The target was a TRAM domain-containing protein from Verrucomicrobiales.

Target sequence: MMEIADRIETVAVIRRVLSPRTCHAVLPNGKEVFGTIGKRQPDFPLHEGASVRIRMHVADFSYGEMLEAA

Starting nanobody, numbered sequentially along the chain: QVQLQESGGGLVQPGGSLRLSCAASGFTSSFKAMYWVRQAPGEGREWVSVIEIGDGDTYYADSVKGRFTIARDNVKNTLYLLMDSLKSDDTAVYYCAAVSPDRETRSFVKHWGQGTQVTVSS

Folding the sequences together gives this model.
């Protein structure tokens, strides 16, 4: 059965790196979010000011999974 | 039982405008978000815009930012999508959707309508 999507992907800007796989980032609307690199993907470098593609559930925009450098 | 009913689609020329409406009925008080998703012929479904219930924060896909506006009328339980500066790439079926928590399963229940066709053609 084909379901309606409940995830979104957008570009966020890293504001502060917290660990090799975690950061605070800012969405286009100015909201700060907690980002994590997903378990299934290899690390990619996190740098303050860099853009990342982040996937978020529509029910909770406080955190998301960073998919790749943008 | 939740029902979502979209309306307001139609044929419009490039550069034109439309307002889509989504009337929500049934048990809507637990919605966490309402949103629009679109599907063009032969393509997968693409998110368009989200509005959080409560805070009212809005989110837009890059392809529509600056041209579309999402809004909700709490009194009428109606979600809107105001579409300006329409392009042929906006041609799609637009679905209204909502999510609510399912406390028993610790997940979310999704609700969506039948969709409304928007066609942008010269």
């Amino acid at each position: 059965m084909m379901e309606i999507a409940d995830r979104i992907e957008t570009v966020a800007v890293i504001r502060r790196v917290l660990s090799p796989r975690t950061c605070h980032a800012v969405l286009p609307n100015g909201k700060e979010v907690f980002g994590t690199i997903g378990k299934r993907q290899p690390d990619f470098p996190l740098h303050e000011g860099a853009s990342v593609r982040i996937r978020m559930h529509v029910a909770d925009f406080s955190y998301g999974e960073m998919l790749e450098a943008a | 039982q939740v029902q979502l009913q979209e309306s307001g689609g139609g044929l419009v020329q490039p550069g034109g405008s439309l307002r889509l409406s989504c009337a929500a009925s049934g048990f809507t008080s637990s919605f966490k978000a309402m949103y629009w998703v679109r599907q063009a012929p032969g393509e997968g479904r693409e998110w368009v815009s989200v509005i959080e219930i409560g805070d009212g924060d809005t989110y837009y896909a890059d392809s529509v930012k600056g041209r579309f506006t999402i809004a909700r009328d709490n009194v009428k339980n109606t979600l809107y999508l105001l579409m300006d500066s329409l392009k042929s790439d906006d041609t799609a079926v637009y679905y209204c959707a909502a999510v609510s928590p399912d406390r028993e399963t610790r997940s979310f229940v999704k609700h969506w309508g039948q969709g409304t066709q928007v066609t942008v053609s010269s």

All structures and outcomes described here were computed, and none comes from a measurement.

The first design, A33F+F108S, was a far poorer predicted binder than the starting nanobody. In CDR1, A33 had only grazed target V58, while F108 in CDR3 had rested against target H57 and A59. The variant could not be placed reliably on the target. Crowding at position 33 or loss of the ring at 108 could have been responsible, and neither mutation was kept.

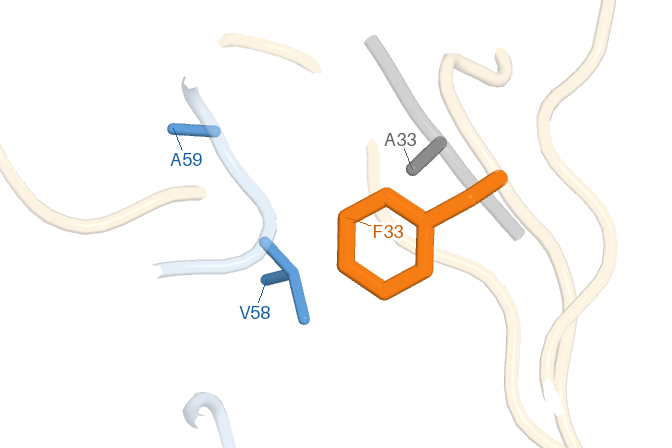
A33F near target V58 and A59, with the old side chain in gray, the new one in orange and target residues in blue. Each close-up shows one of several predicted models, with close polar atoms joined by dashes; the discussion ignores those that don't recur across predictions.

F108V+K110W was predicted to impair binding severely. K110 in CDR3 had formed salt bridges with target E3 and D6 and a hydrogen bond to the backbone of target I4. Tryptophan lacks the charge that suits this acidic patch, and valine at 108 has less reach than phenylalanine. With no dependable model of the complex, the two effects could not be separated.

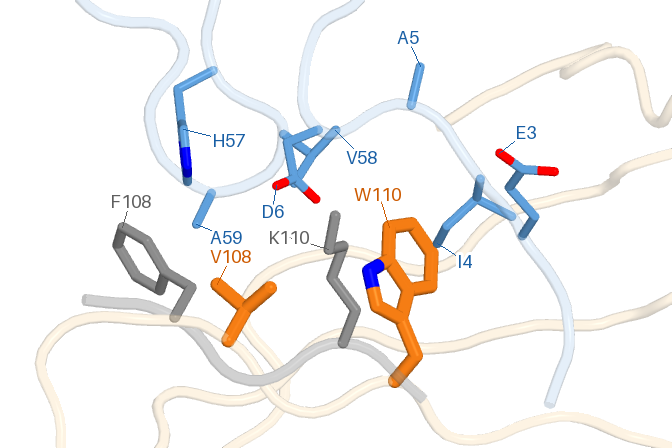
F108V+K110W with target E3, I4, A5, D6, H57, V58 and A59.

With D57Y+Y59G in CDR2, the modelled interaction became much weaker. Both original residues had held target K31, D57 through a salt bridge and Y59 through a hydrogen bond, and Y59 had also lain against target L27, N29 and F61. Removing a charge and a large contact surface together may explain why no convincing binding arrangement emerged.

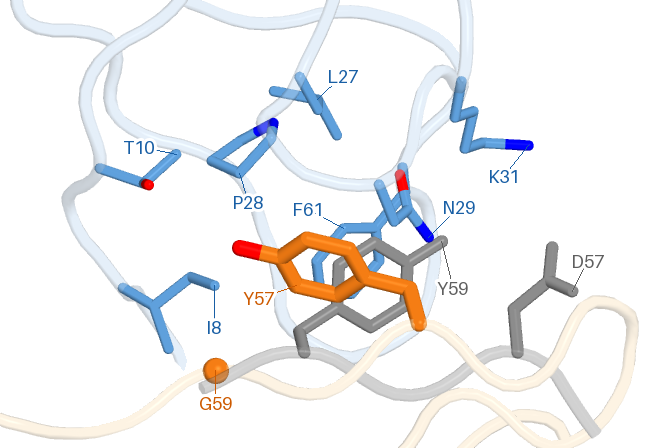
D57Y+Y59G among target residues including L27, N29, K31 and F61.

The calculation disfavored V50E. This CDR2 valine had sat against the hydrophobic target residues V58 and F61. In the variant, the nanobody bound in a different arrangement, with E50 hydrogen bonding to target S19 and touching target R21. Burying a carboxylate against nonpolar side chains is costly, which probably made the original site less attractive.

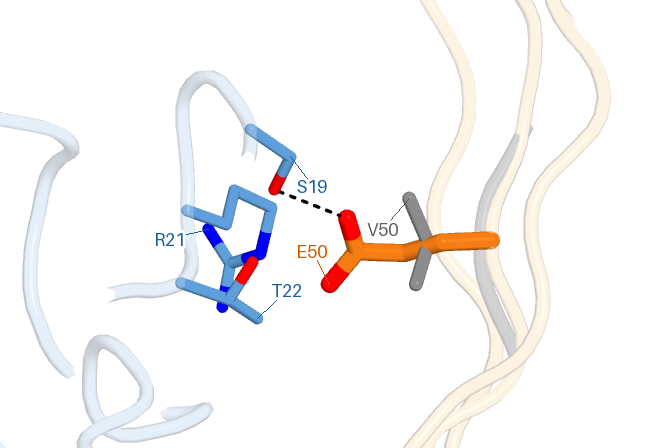
V50E near target S19, R21 and T22, with the old binder laid onto the new pose.

R103Y left predicted binding essentially unchanged. Neither arginine nor tyrosine at this CDR3 position made a persistent contact with the target, which probably explains the tolerance. An added contact between binder K110 and target E3 brought no clear benefit, and the starting nanobody remained the best design so far.

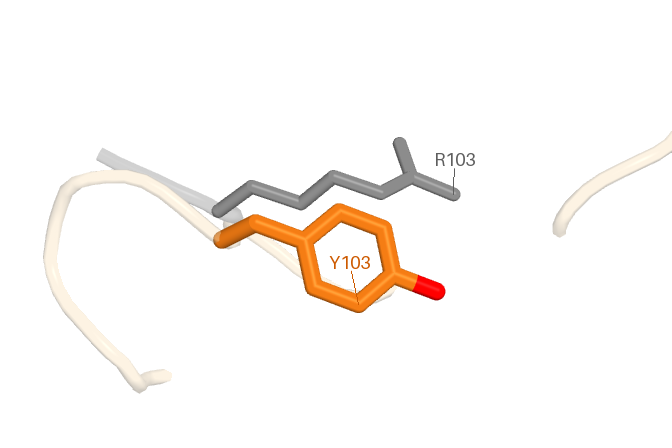
R103Y, with no target residue close enough to be drawn.

Y35D gave a much poorer predicted binder. The CDR1 tyrosine had touched target A5 and V58 and hydrogen bonded to the A5 backbone. Aspartate is short and charged, so it probably could neither fill that space nor suit its nonpolar neighbors. The calculation found no trustworthy placement for the variant.

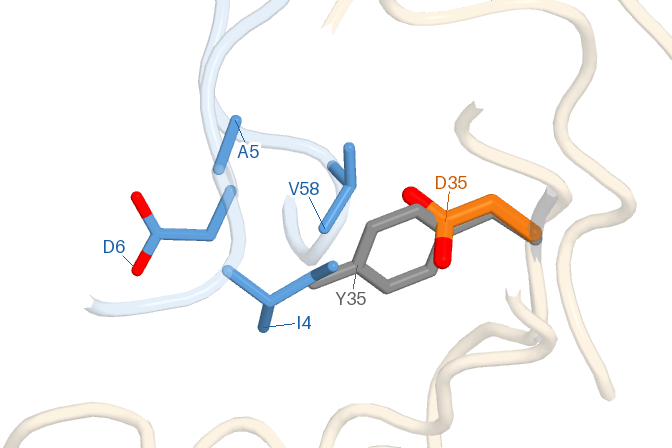
Y35D near target I4, A5, D6 and V58, with the variant laid onto the earlier design's pose.

Y35K was strongly disfavored as well, and its complex was again too uncertain to interpret. Lysine offered greater length and the opposite charge, yet could not replace the tyrosine, even with acidic target D6 nearby. The two results suggested that this position needed uncharged bulk against target V58.

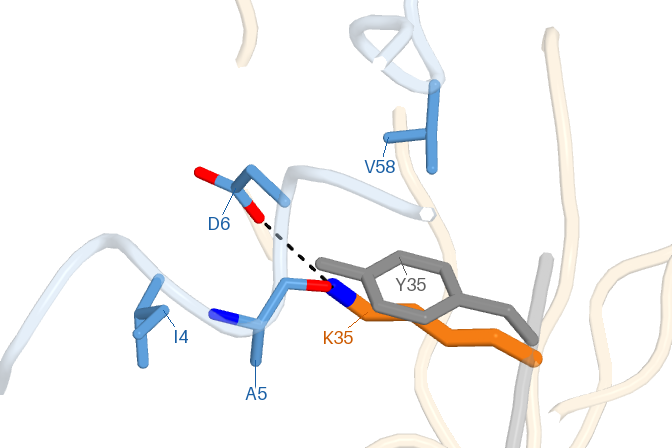
Y35K with target I4, A5, D6 and V58.

Y59L was predicted to improve binding and became the best design so far. Leucine gave up the hydrogen bond to target K31, kept the contacts with target L27, N29 and F61, and added target I8 and P28. A branched aliphatic side chain seemed to fit this largely hydrophobic patch better than tyrosine did. Elsewhere, binder A33, W47 and V50 gained contacts with target V58, E9 and I8, respectively, while binder K32 and V99 lost touch with target A59.

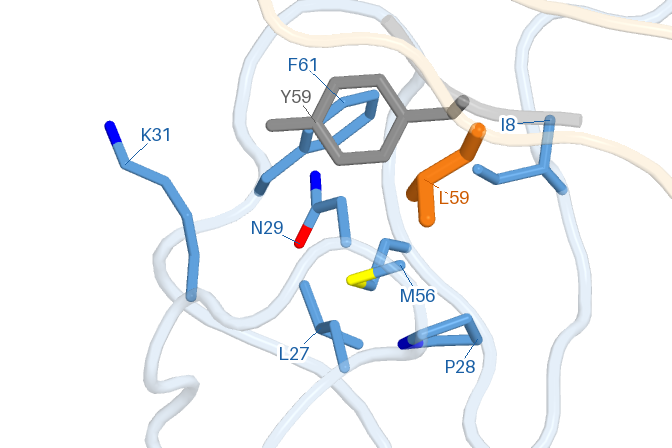
Y59L among target I8, L27, P28, N29, K31, M56 and F61.

Adding K110T to the Y59L design weakened the modelled interaction. Lysine had supplied a salt bridge to target E3, a hydrogen bond to the target I4 backbone and contacts with I4 and D6, whereas threonine only brushed D6. Binder framework residues V37 and Y95 also lost target I4, and binder V50 lost target I8. The long, charged side chain appeared to help hold the target's N-terminal segment against the framework.

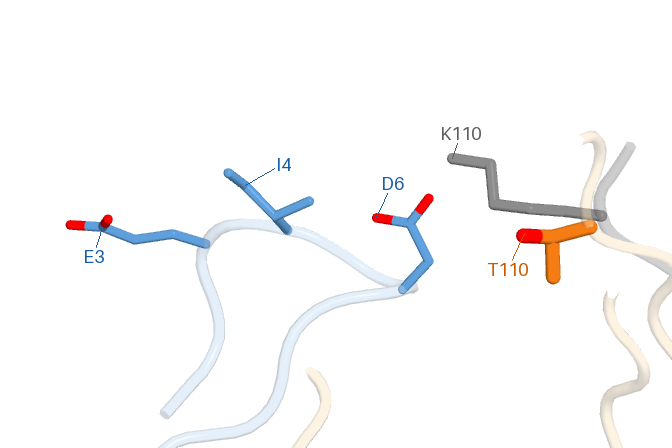
K110T beside target E3, I4 and D6.

K110W, also made on the Y59L design, produced a far poorer predicted binder. Tryptophan reached target I4 and V58 but made neither of lysine's polar interactions. Binder Y35 and W47 also lost their hydrogen bonds to the backbone of target A5 and E9, respectively. New contacts formed by binder Y35 and F108 did not compensate, suggesting that hydrophobic bulk was no substitute for lysine here. K110 was retained.

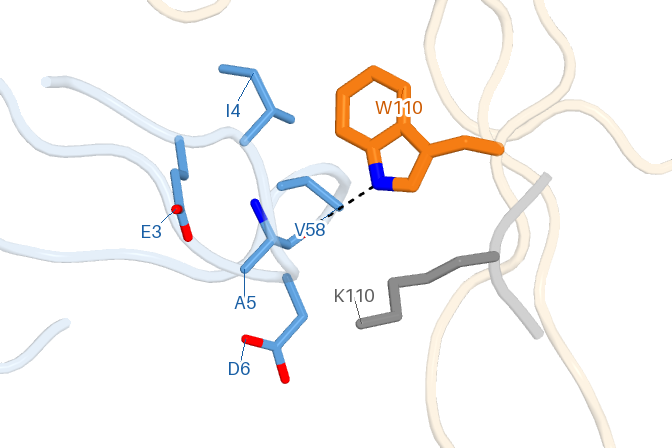
K110W with target E3, I4, A5, D6 and V58.

With Y35F+E52Q added to Y59L, the modelled interaction grew stronger, and both mutations were carried forward. Lacking the hydroxyl, F35 lost the hydrogen bond to target A5, but its ring stayed against target D6 and V58 and met I4 in place of A5. In CDR2, E52 had touched target A59 and F61, its starting salt bridge to target K31 already gone. Q52 kept the F61 contact and hydrogen bonded to the backbone of target V58. Binder L59 meanwhile lost touch with target I8. This design alone could not show which mutation produced the gain.

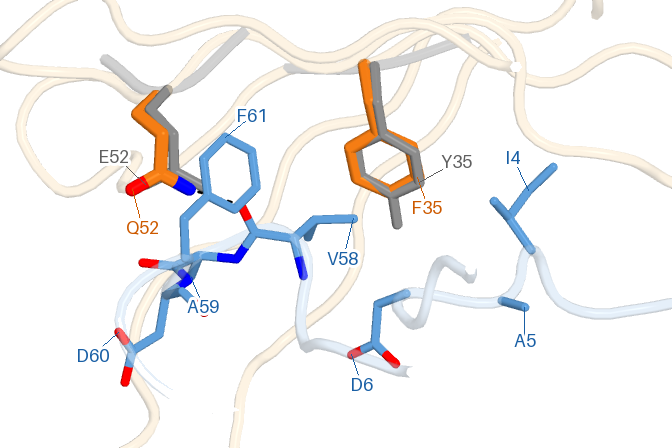
Y35F+E52Q with target I4, A5, D6, V58, A59, D60 and F61.

T58F+L59I was disfavored relative to the best design so far. Binder position 58 hydrogen bonded to target N29 through its backbone, so that bond survived the change of side chain. Isoleucine at 59 kept target P28 and F61 but lost L27 and N29. Its branch lies closer to the backbone than leucine's and may have fitted less well, although an effect of F58 could not be excluded.

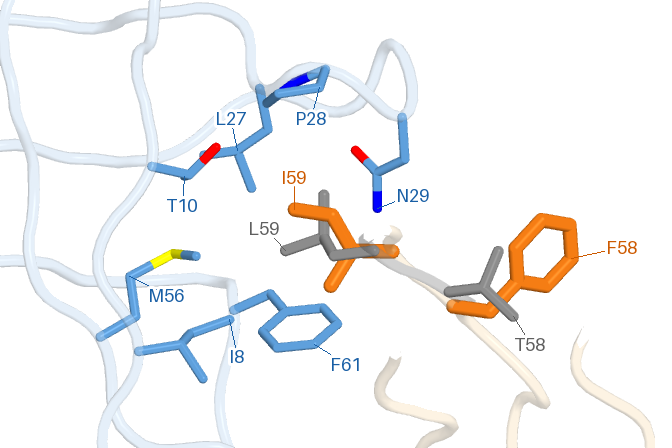
T58F+L59I among target residues including L27, P28, N29 and F61.

Q52E was predicted to impair binding. The restored glutamate still touched target F61, but exchanged the hydrogen bond to the target V58 backbone for bonds to the backbone of D60 and F61. Glutamine's amide can donate a hydrogen bond to a carbonyl and avoids placing negative charge near target D60, either of which might explain the preference. This reversal isolated a benefit of Q52, which was kept, but left open whether Y35F had helped by itself.

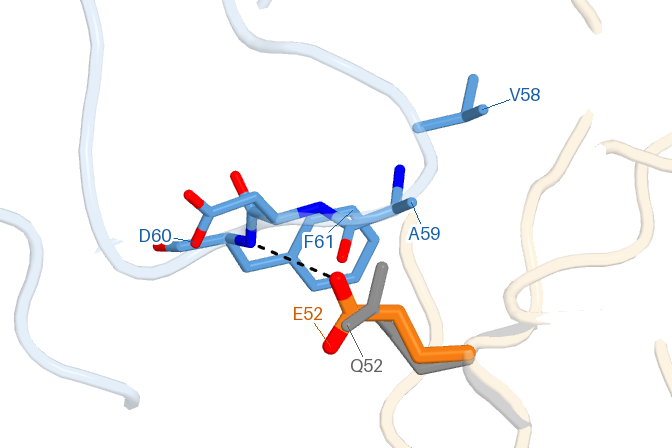
Q52E beside target V58, A59, D60 and F61.

F35K made the modelled interaction far weaker. The ring's contacts with target I4, D6 and V58 gave way to a complex with no reliable arrangement. Since phenylalanine had served without a hydroxyl, the poor results with charged residues here probably reflected the missing ring or the added charge more than the loss of tyrosine's hydrogen bond.

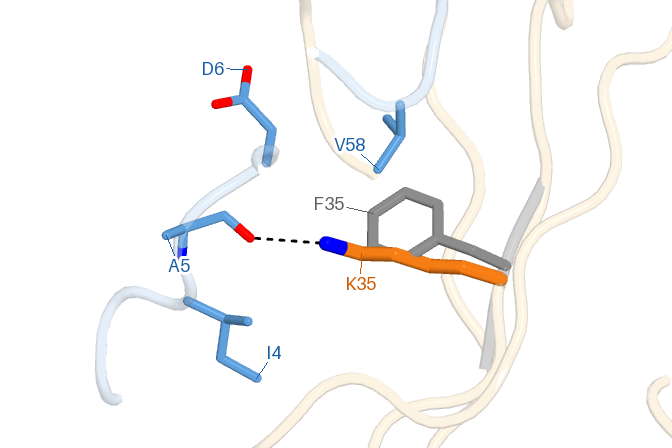
F35K with target I4, A5, D6 and V58.

F108M was neither favored nor disfavored by the calculation. Methionine maintained the contact with target H57 and dropped the one with target A59, suggesting that the latter mattered little and that a flexible nonpolar side chain could serve here. The best design so far kept F108.

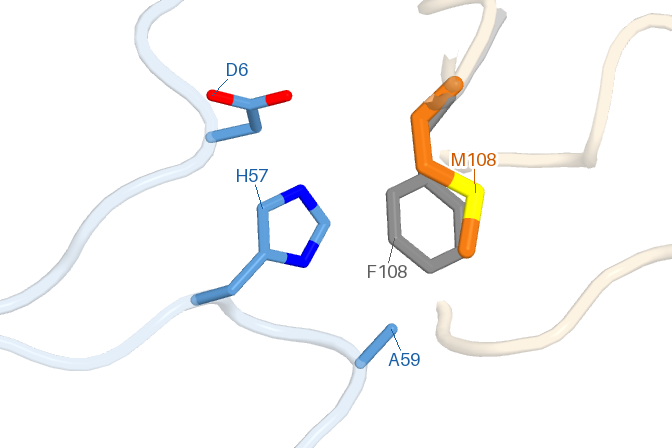
F108M near target D6, H57 and A59.

F35M+F108M was a much poorer predicted binder and was not adopted. M35 retained target V58 but lost I4 and D6, while M108 again touched only target H57. In the binder framework, R45 lost its hydrogen bond to the target E3 backbone, and Y95 lost target I4. Because F108M alone had made little difference, F35M was the likely cause, implying that position 35 needed the shape of a ring as well as hydrophobicity.

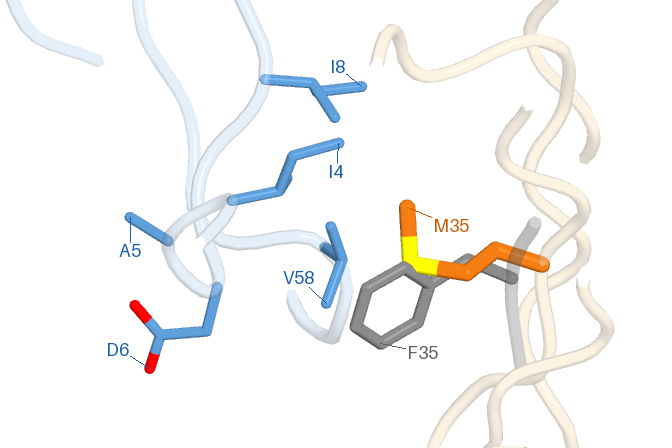
F35M with target I4, A5, D6, I8 and V58.

The best design overall carried Y35F+E52Q+Y59L. It was a far better predicted binder than the starting nanobody, and its interface was modelled with confidence.

Final sequence: QVQLQESGGGLVQPGGSLRLSCAASGFTSSFKAMFWVRQAPGEGREWVSVIQIGDGDTLYADSVKGRFTIARDNVKNTLYLLMDSLKSDDTAVYYCAAVSPDRETRSFVKHWGQGTQVTVSS

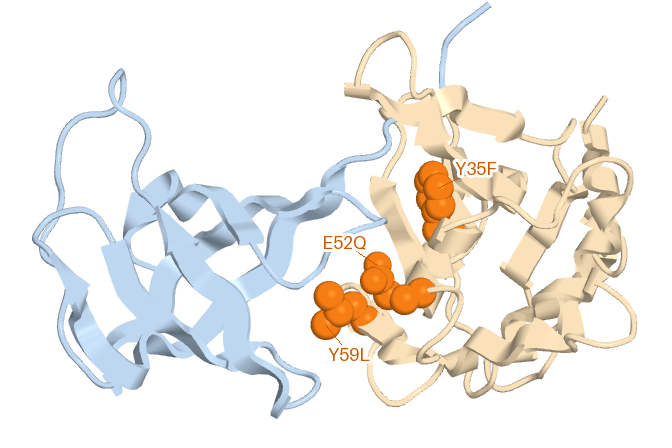
The whole final complex, with the target in pale blue, the binder in pale orange and the side chains changed by Y35F+E52Q+Y59L as orange spheres.

Against this target, the predictions favored well-fitted hydrophobic contacts supported by a few polar ones. The binder did best with an aromatic ring at 35 against target I4 and V58, valine at 50 against target I8, V58 and F61, and leucine at 59 against target L27, P28, N29 and F61. Either phenylalanine or methionine at 108 covered target H57. The binder framework, never mutated, also carried part of the interface: V37, Y95 and W112 gathered around target I4, while R45 and W47 hydrogen bonded to the target backbone.

Among polar residues, the predictions favored glutamine at 52, bonded to the target V58 backbone, and lysine at 110, paired with target E3. Binder D57 kept its salt bridge to target K31, though its contribution was never tested alone. The changes to avoid were charge at 35, an acid at 50 or 52, threonine or tryptophan at 110 and, on evidence from paired mutations, methionine at 35 and glycine or isoleucine at 59.